The binder covers a mixed surface on its target, a bacterial CENP-V/GFA domain-containing protein: a few strand residues, including two methionines, bordered by loops that offer tyrosines, proline and polar groups. All structures and binding outcomes here are computed, and none comes from an assay.

Target sequence: MIHGSCLCKEVTFTINGNLHSGRYCHCDNCRKFSGTSPAAWAMAQTSDFVIQSANNSVSKFNSGRGLRCFCAHCGSPLWFESLEYPNTIAIPLGVLDHGYIPPLKMHIWTQSRPTWCAIYDELPQHKTYP

Starting minibinder, 86 residues: GREEAVRQLAEEVVEQLEEKGGKVKNPEELVERLAEILRKMKLPYMDLVFLVSEIIKLLGELAGGASVDDAEDAALEAWAEFKAKQ

The binder makes contact mainly through helices 1 and 3. Each set of edits is applied to the best design so far, initially this starting sequence.

## Design 1: M46D+F50E

In binder helix 3, Met46 rests on target Arg23, and Phe50 on target Met43, Ser82, Tyr85 and Thr88. One would expect this variant to bind far more weakly than the start. No reliable pose emerges, probably because burying two carboxylates is costly.

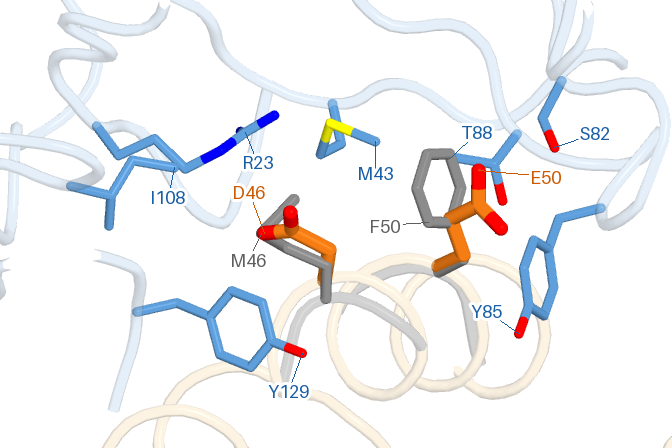
M46D+F50E near target Arg23, Met43 and Tyr85, with old side chains gray, new ones orange and target residues blue. Here and below, any dashes link polar atoms that lie close in one sampled model; the description keeps to bonds found in a majority of the models.

## Design 2: Y45I+F50V

Both binder rings become branched aliphatics, including Tyr45, which lies against target Met106, Tyr129 and Pro130. The variant is predicted to be a much weaker binder than the start. Its placement is uncertain; the shorter side chains may underfill both patches.

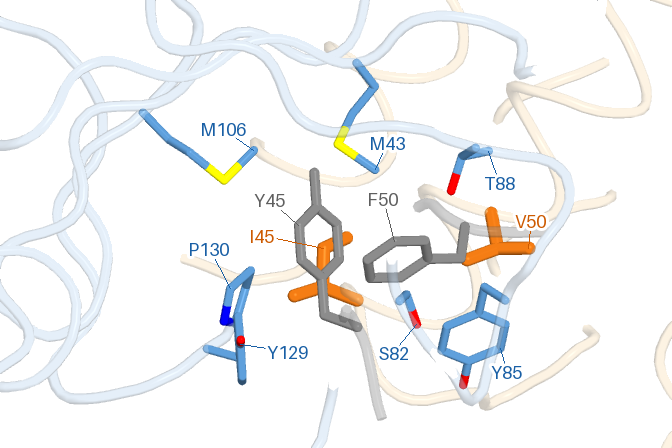
Y45I+F50V beside target Met43, Tyr85, Met106 and Tyr129.

## Design 3: M46I+D47R

Binder Met46 touches target Arg23, while binder Asp47 meets target Tyr85 near the like-charged Glu84. Predicted affinity falls steeply relative to the start. No dependable pose remains. Any charge benefit may be outweighed by arginine's bulk or isoleucine's branching within the helix.

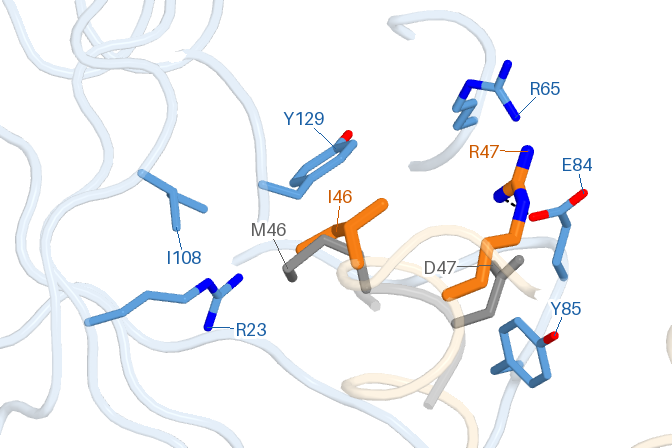
M46I+D47R with target Arg23, Arg65, Glu84 and Tyr85.

## Design 4: D47L+F82N

The binder's Asp47 and its helix 4 residue Phe82 both touch target Tyr85. The modelled complex appears less stable than the starting one. Both replacements still reach that tyrosine, Asn82 with a hydrogen bond, but binder Lys20 loses its bond to target Gln45. The new bond may not repay the lost aromatic packing.

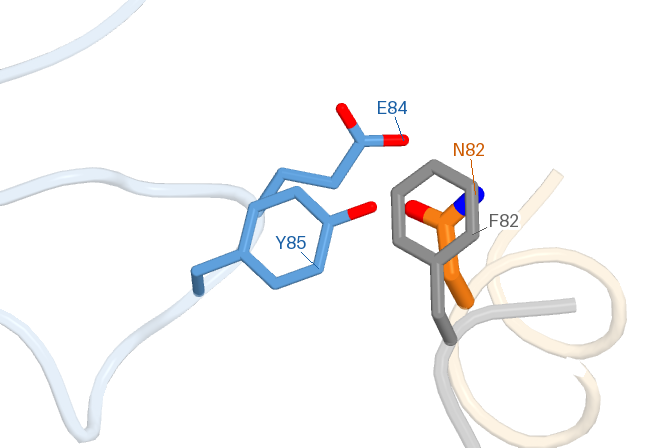
F82N next to target Glu84 and Tyr85.

## Design 5: M46F+F50Y

Two binder side chains grow: Met46, on target Arg23, and Phe50, on the patch around target Met43. One would expect weaker binding than with the start. Phe46 additionally reaches target Ile108, while Tyr50 keeps the packing but loses a backbone hydrogen bond to target Thr88. The extra bulk may seat the helix less well.

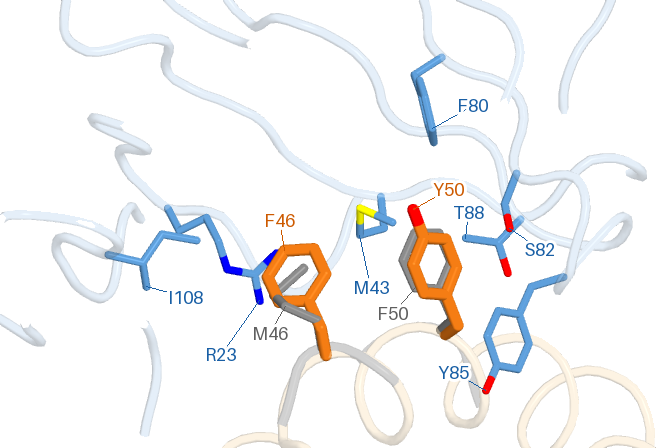
M46F+F50Y among target Arg23, Met43, Thr88 and Ile108.

## Design 6: R2V+Y45M

Binder Arg2, in helix 1, hydrogen-bonds to the backbone of target Pro130, a residue that binder Tyr45 also touches. Set against the start, the variant is a far weaker binder in the prediction. It cannot be placed reliably, perhaps because two holds on the target's C-terminus change together.

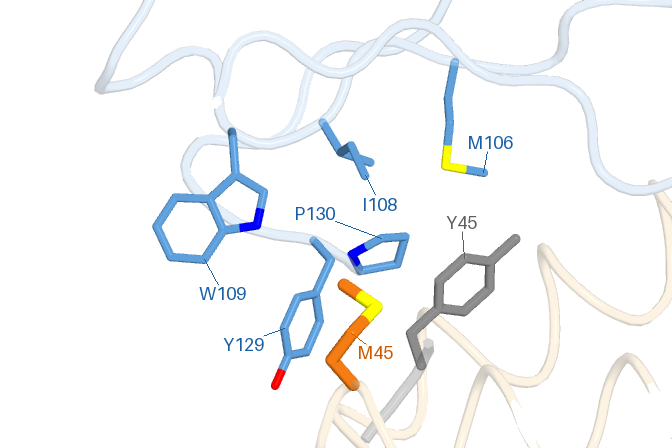
Y45M near target Met106, Tyr129 and Pro130.

## Design 7: E12N+Q86F

Binder Glu12, in helix 1, hydrogen-bonds to target Ser21, and the binder's terminal Gln86 only grazes target Glu84. Computed affinity drops far below the start's. The pose is unresolved. Shorter, neutral asparagine may miss the serine, though the phenylalanine could also contribute.

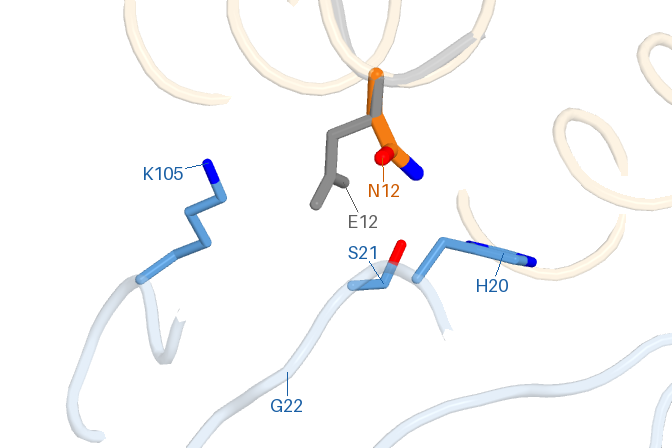
E12N beside target His20, Ser21 and Lys105.

## Design 8: K20H+D47L

Binder Lys20 hydrogen-bonds to target Gln45 and pairs with target Asp48; binder Asp47 sits against target Tyr85. The computed complex appears less stable than the starting one. Leu47 keeps the tyrosine contact, but the new histidine turns to target Gly17 and Asn18. Losing the salt bridge, along with contacts from binder Arg2, Pro44 and Met46, plausibly explains the decline.

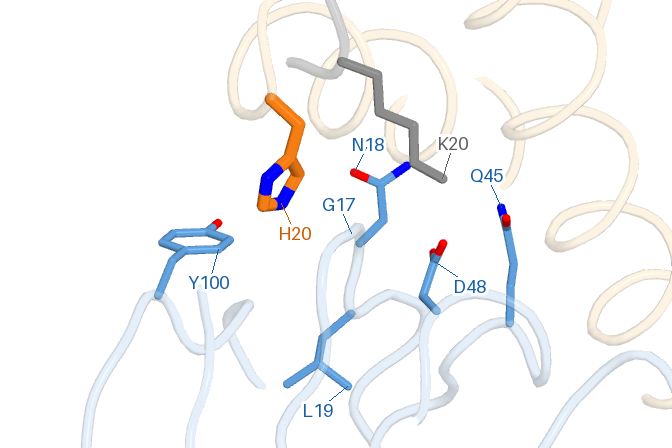
K20H with target Gly17, Asn18, Gln45 and Asp48.

## Design 9: P44I+V49K

Binder Pro44, in the loop before helix 3, touches target Tyr129, and binder Val49 meets target Met43. One would expect much weaker binding than with the start. No convincing arrangement is found. Lysine probably suits the methionine poorly, and removing proline may loosen the loop.

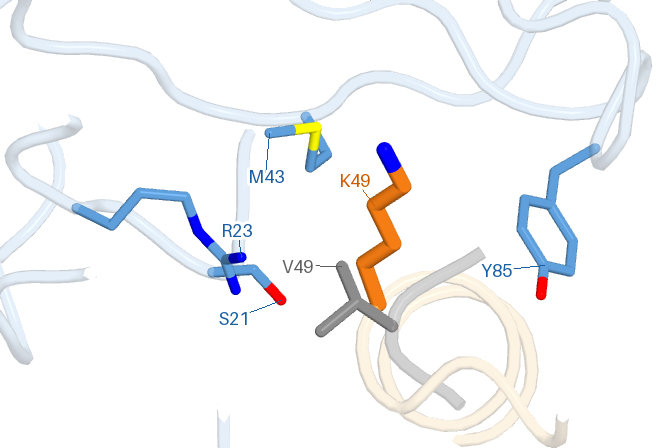
V49K near target Ser21, Arg23 and Met43.

## Design 10: Y45Q+F50E

Polar residues replace binder Tyr45 and Phe50, which cover the patches around target Met106 and Met43 respectively. The variant is a weaker predicted binder than the start. In a shifted pose, the new glutamine just brushes target Tyr129, while Glu50 touches target Tyr85 and hydrogen-bonds to target Thr88. Fresh contacts elsewhere may partly offset the missing rings.

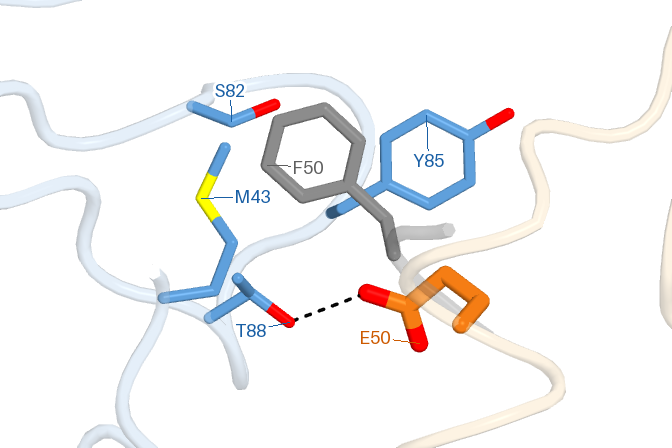
F50E among target Met43, Ser82, Tyr85 and Thr88.

## Design 11: V49E+S53E

Binder Val49 leans on target Met43, and one turn along, Ser53 hydrogen-bonds to target His20. Modelled affinity falls sharply from the starting level. There is no trustworthy pose; two long, charged side chains probably fit badly where small ones sat.

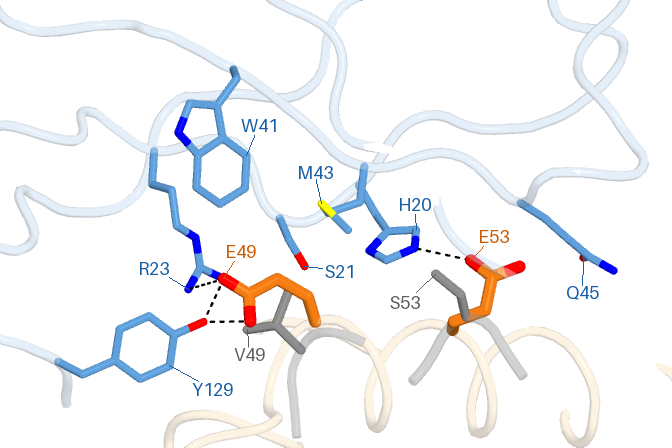
V49E+S53E beside target His20, Met43 and Gln45.

## Design 12: Y45H+F50L

Smaller residues replace binder Tyr45, by target Tyr129, and binder Phe50, by target Tyr85. The predicted complex appears far less stable than the starting one. Its geometry is uncertain, but the result suggests that a small ring and a generic hydrophobe cannot together replace this pair.

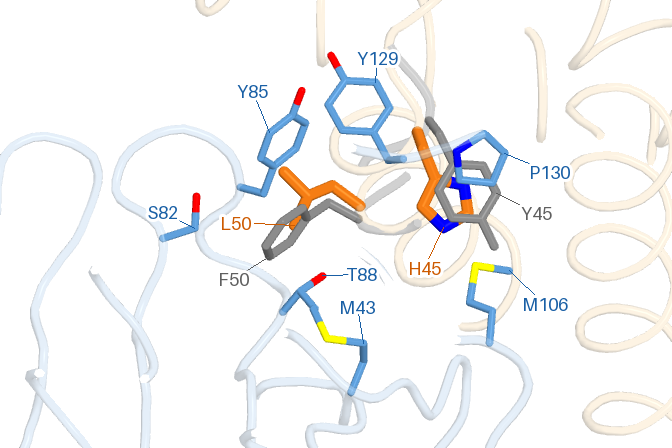
Y45H+F50L near target Met43, Tyr85, Met106 and Tyr129.

## Design 13: Q16R+Q86F

Binder Gln16 hydrogen-bonds to the backbone of target Leu19 and touches target His20, whereas binder Gln86 scarcely reaches target Glu84. One would expect this variant to bind less tightly than the start. Neither replacement holds a steady contact, the pose moves, and binder Arg2 and Lys20 lose hydrogen bonds. Glutamine may have helped position helix 1.

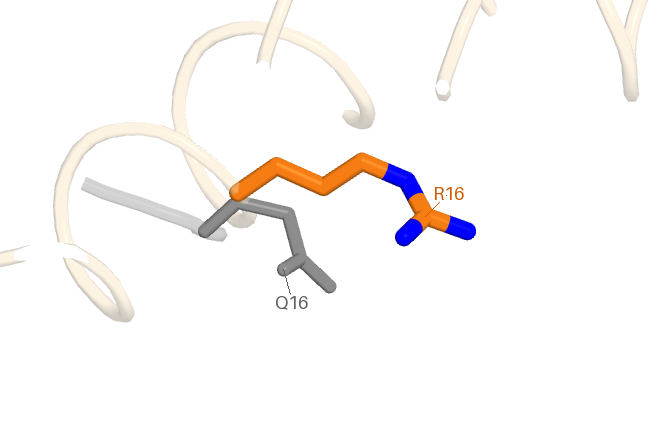
Q16R on the binder.

## Design 14: I56E+A71V

Binder Ile56, in helix 3, lies against target His20 and Gln45; Ala71, in binder helix 4, has no lasting target contact. The variant is predicted to be a stronger binder than the start and becomes the best design so far, so both edits carry forward.

Glu56 hydrogen-bonds to target Asn18 and His20, while Val71 stays off the interface. The binder shifts, so that its Glu4 reaches target Pro124, its Gln8 bonds to the backbone of target Lys105, and its Gln16 bonds to target Asn18. Binder Arg2 releases target Pro130, and binder Glu12 keeps only its backbone-directed bond to target Ser21. Glutamate likely suits this polar loop better than isoleucine, although the two edits are never tested apart.

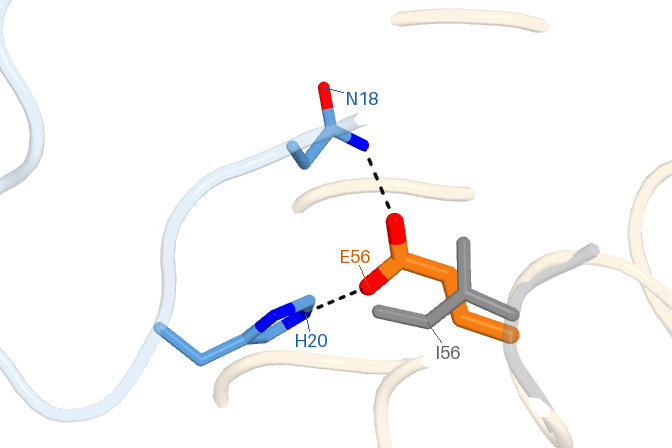
I56E with target Asn18 and His20.

## Design 15: E12H+M46H

Binder Glu12 now engages target His20 and the Ser21 backbone, and binder Met46 rests on target Met43 and Tyr85. Predicted affinity falls far below that of the best design so far. No credible pose results. Histidine may reproduce neither glutamate's hydrogen-bond geometry nor methionine's flexible packing.

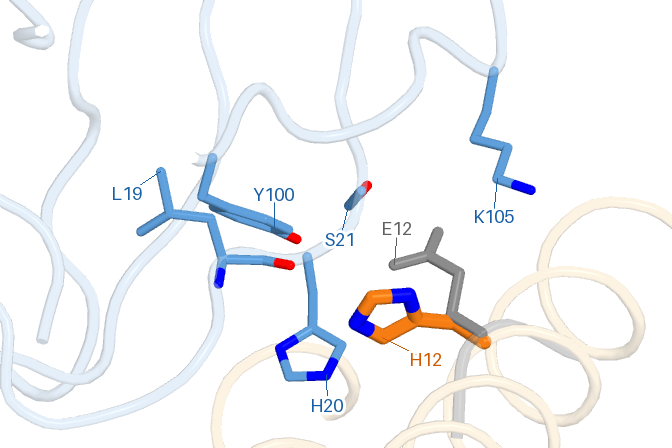
E12H near target His20, Ser21 and Lys105.

## Design 16: E19R+G21A

In the current pose, neither Glu19 nor Gly21 of binder helix 1 touches the target consistently. The modelled complex appears more stable than the best design so far, and both edits are kept.

Arg19 lies against target Tyr100, which loses its hydrogen bond with binder Gln16. Ala21 makes no steady contact, but binder Tyr45 gains packing with target Met106 and Tyr129, and binder Met46 with target Thr88. Arginine's flat end group suits aromatic rings, and alanine favors a helix more than glycine does, so either edit could be responsible.

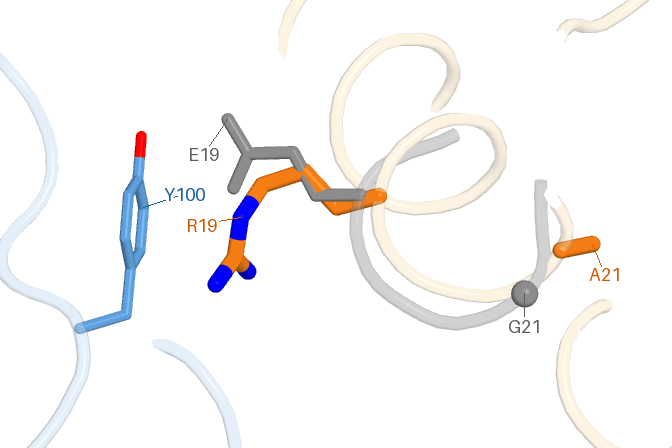
E19R+G21A with target Tyr100.

## Design 17: E12D+E56K

Binder Glu12 bonds to the backbone of target Ser21, and binder Glu56 to target Asn18 and His20. One would expect far weaker binding than with the best design so far. The variant has no well-defined pose, possibly because shortening one side chain and reversing the other's charge disrupts two grips on the same loop.

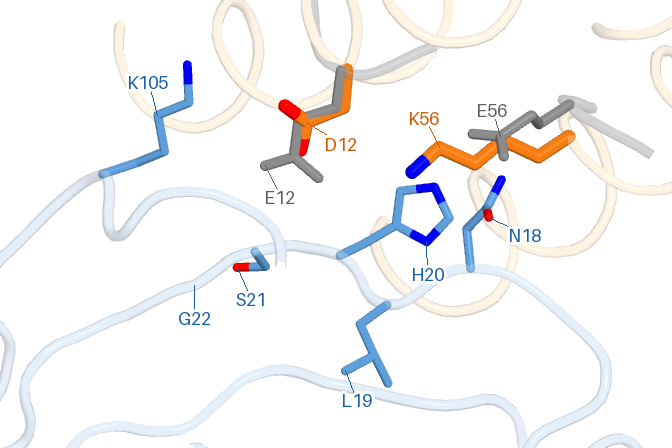
E12D+E56K beside target Asn18, His20 and Ser21.

## What the target wants

The overall best is design 16, which carries E19R+G21A+I56E+A71V and is predicted to bind far better than the start.

Final sequence: GREEAVRQLAEEVVEQLERKAGKVKNPEELVERLAEILRKMKLPYMDLVFLVSEIEKLLGELAGGASVDDVEDAALEAWAEFKAKQ

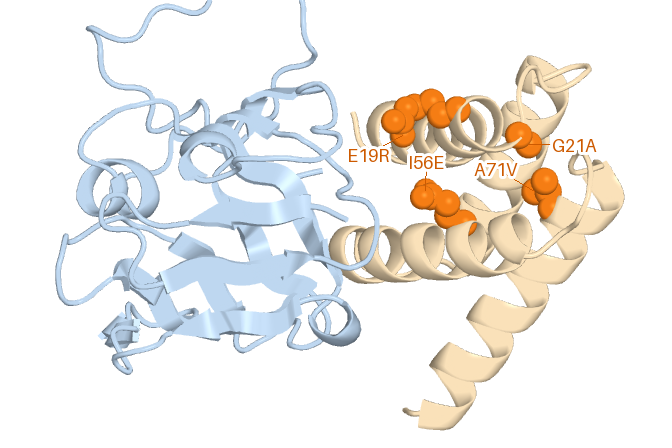
The final complex, with the target pale blue, the binder pale orange and side chains changed from the start as orange spheres.

The predictions favor a hydrophobic center on binder helix 3. That means aromatic Tyr45 against target Met106, Tyr129 and Pro130, flexible Met46 and compact Val49 against target Met43, and phenylalanine at 50, which ends up beside target Gln45 and Asn87. Binder position 53 seems best kept small.

Around that center, they favor long polar side chains. Binder Glu12, Gln16 and Glu56 hydrogen-bond to the target loop from Asn18 to Ser21, and binder Arg19 meets target Tyr100. The binder's Glu15 and Lys57 form salt bridges with target Lys105 and Asp48, respectively.

They argue against charges at binder positions 46, 49 and 50, smaller replacements for the aromatic pair, shorter residues or histidine at 12, and lysine at 56. Since every design changes two residues, these preferences for individual positions remain inferences.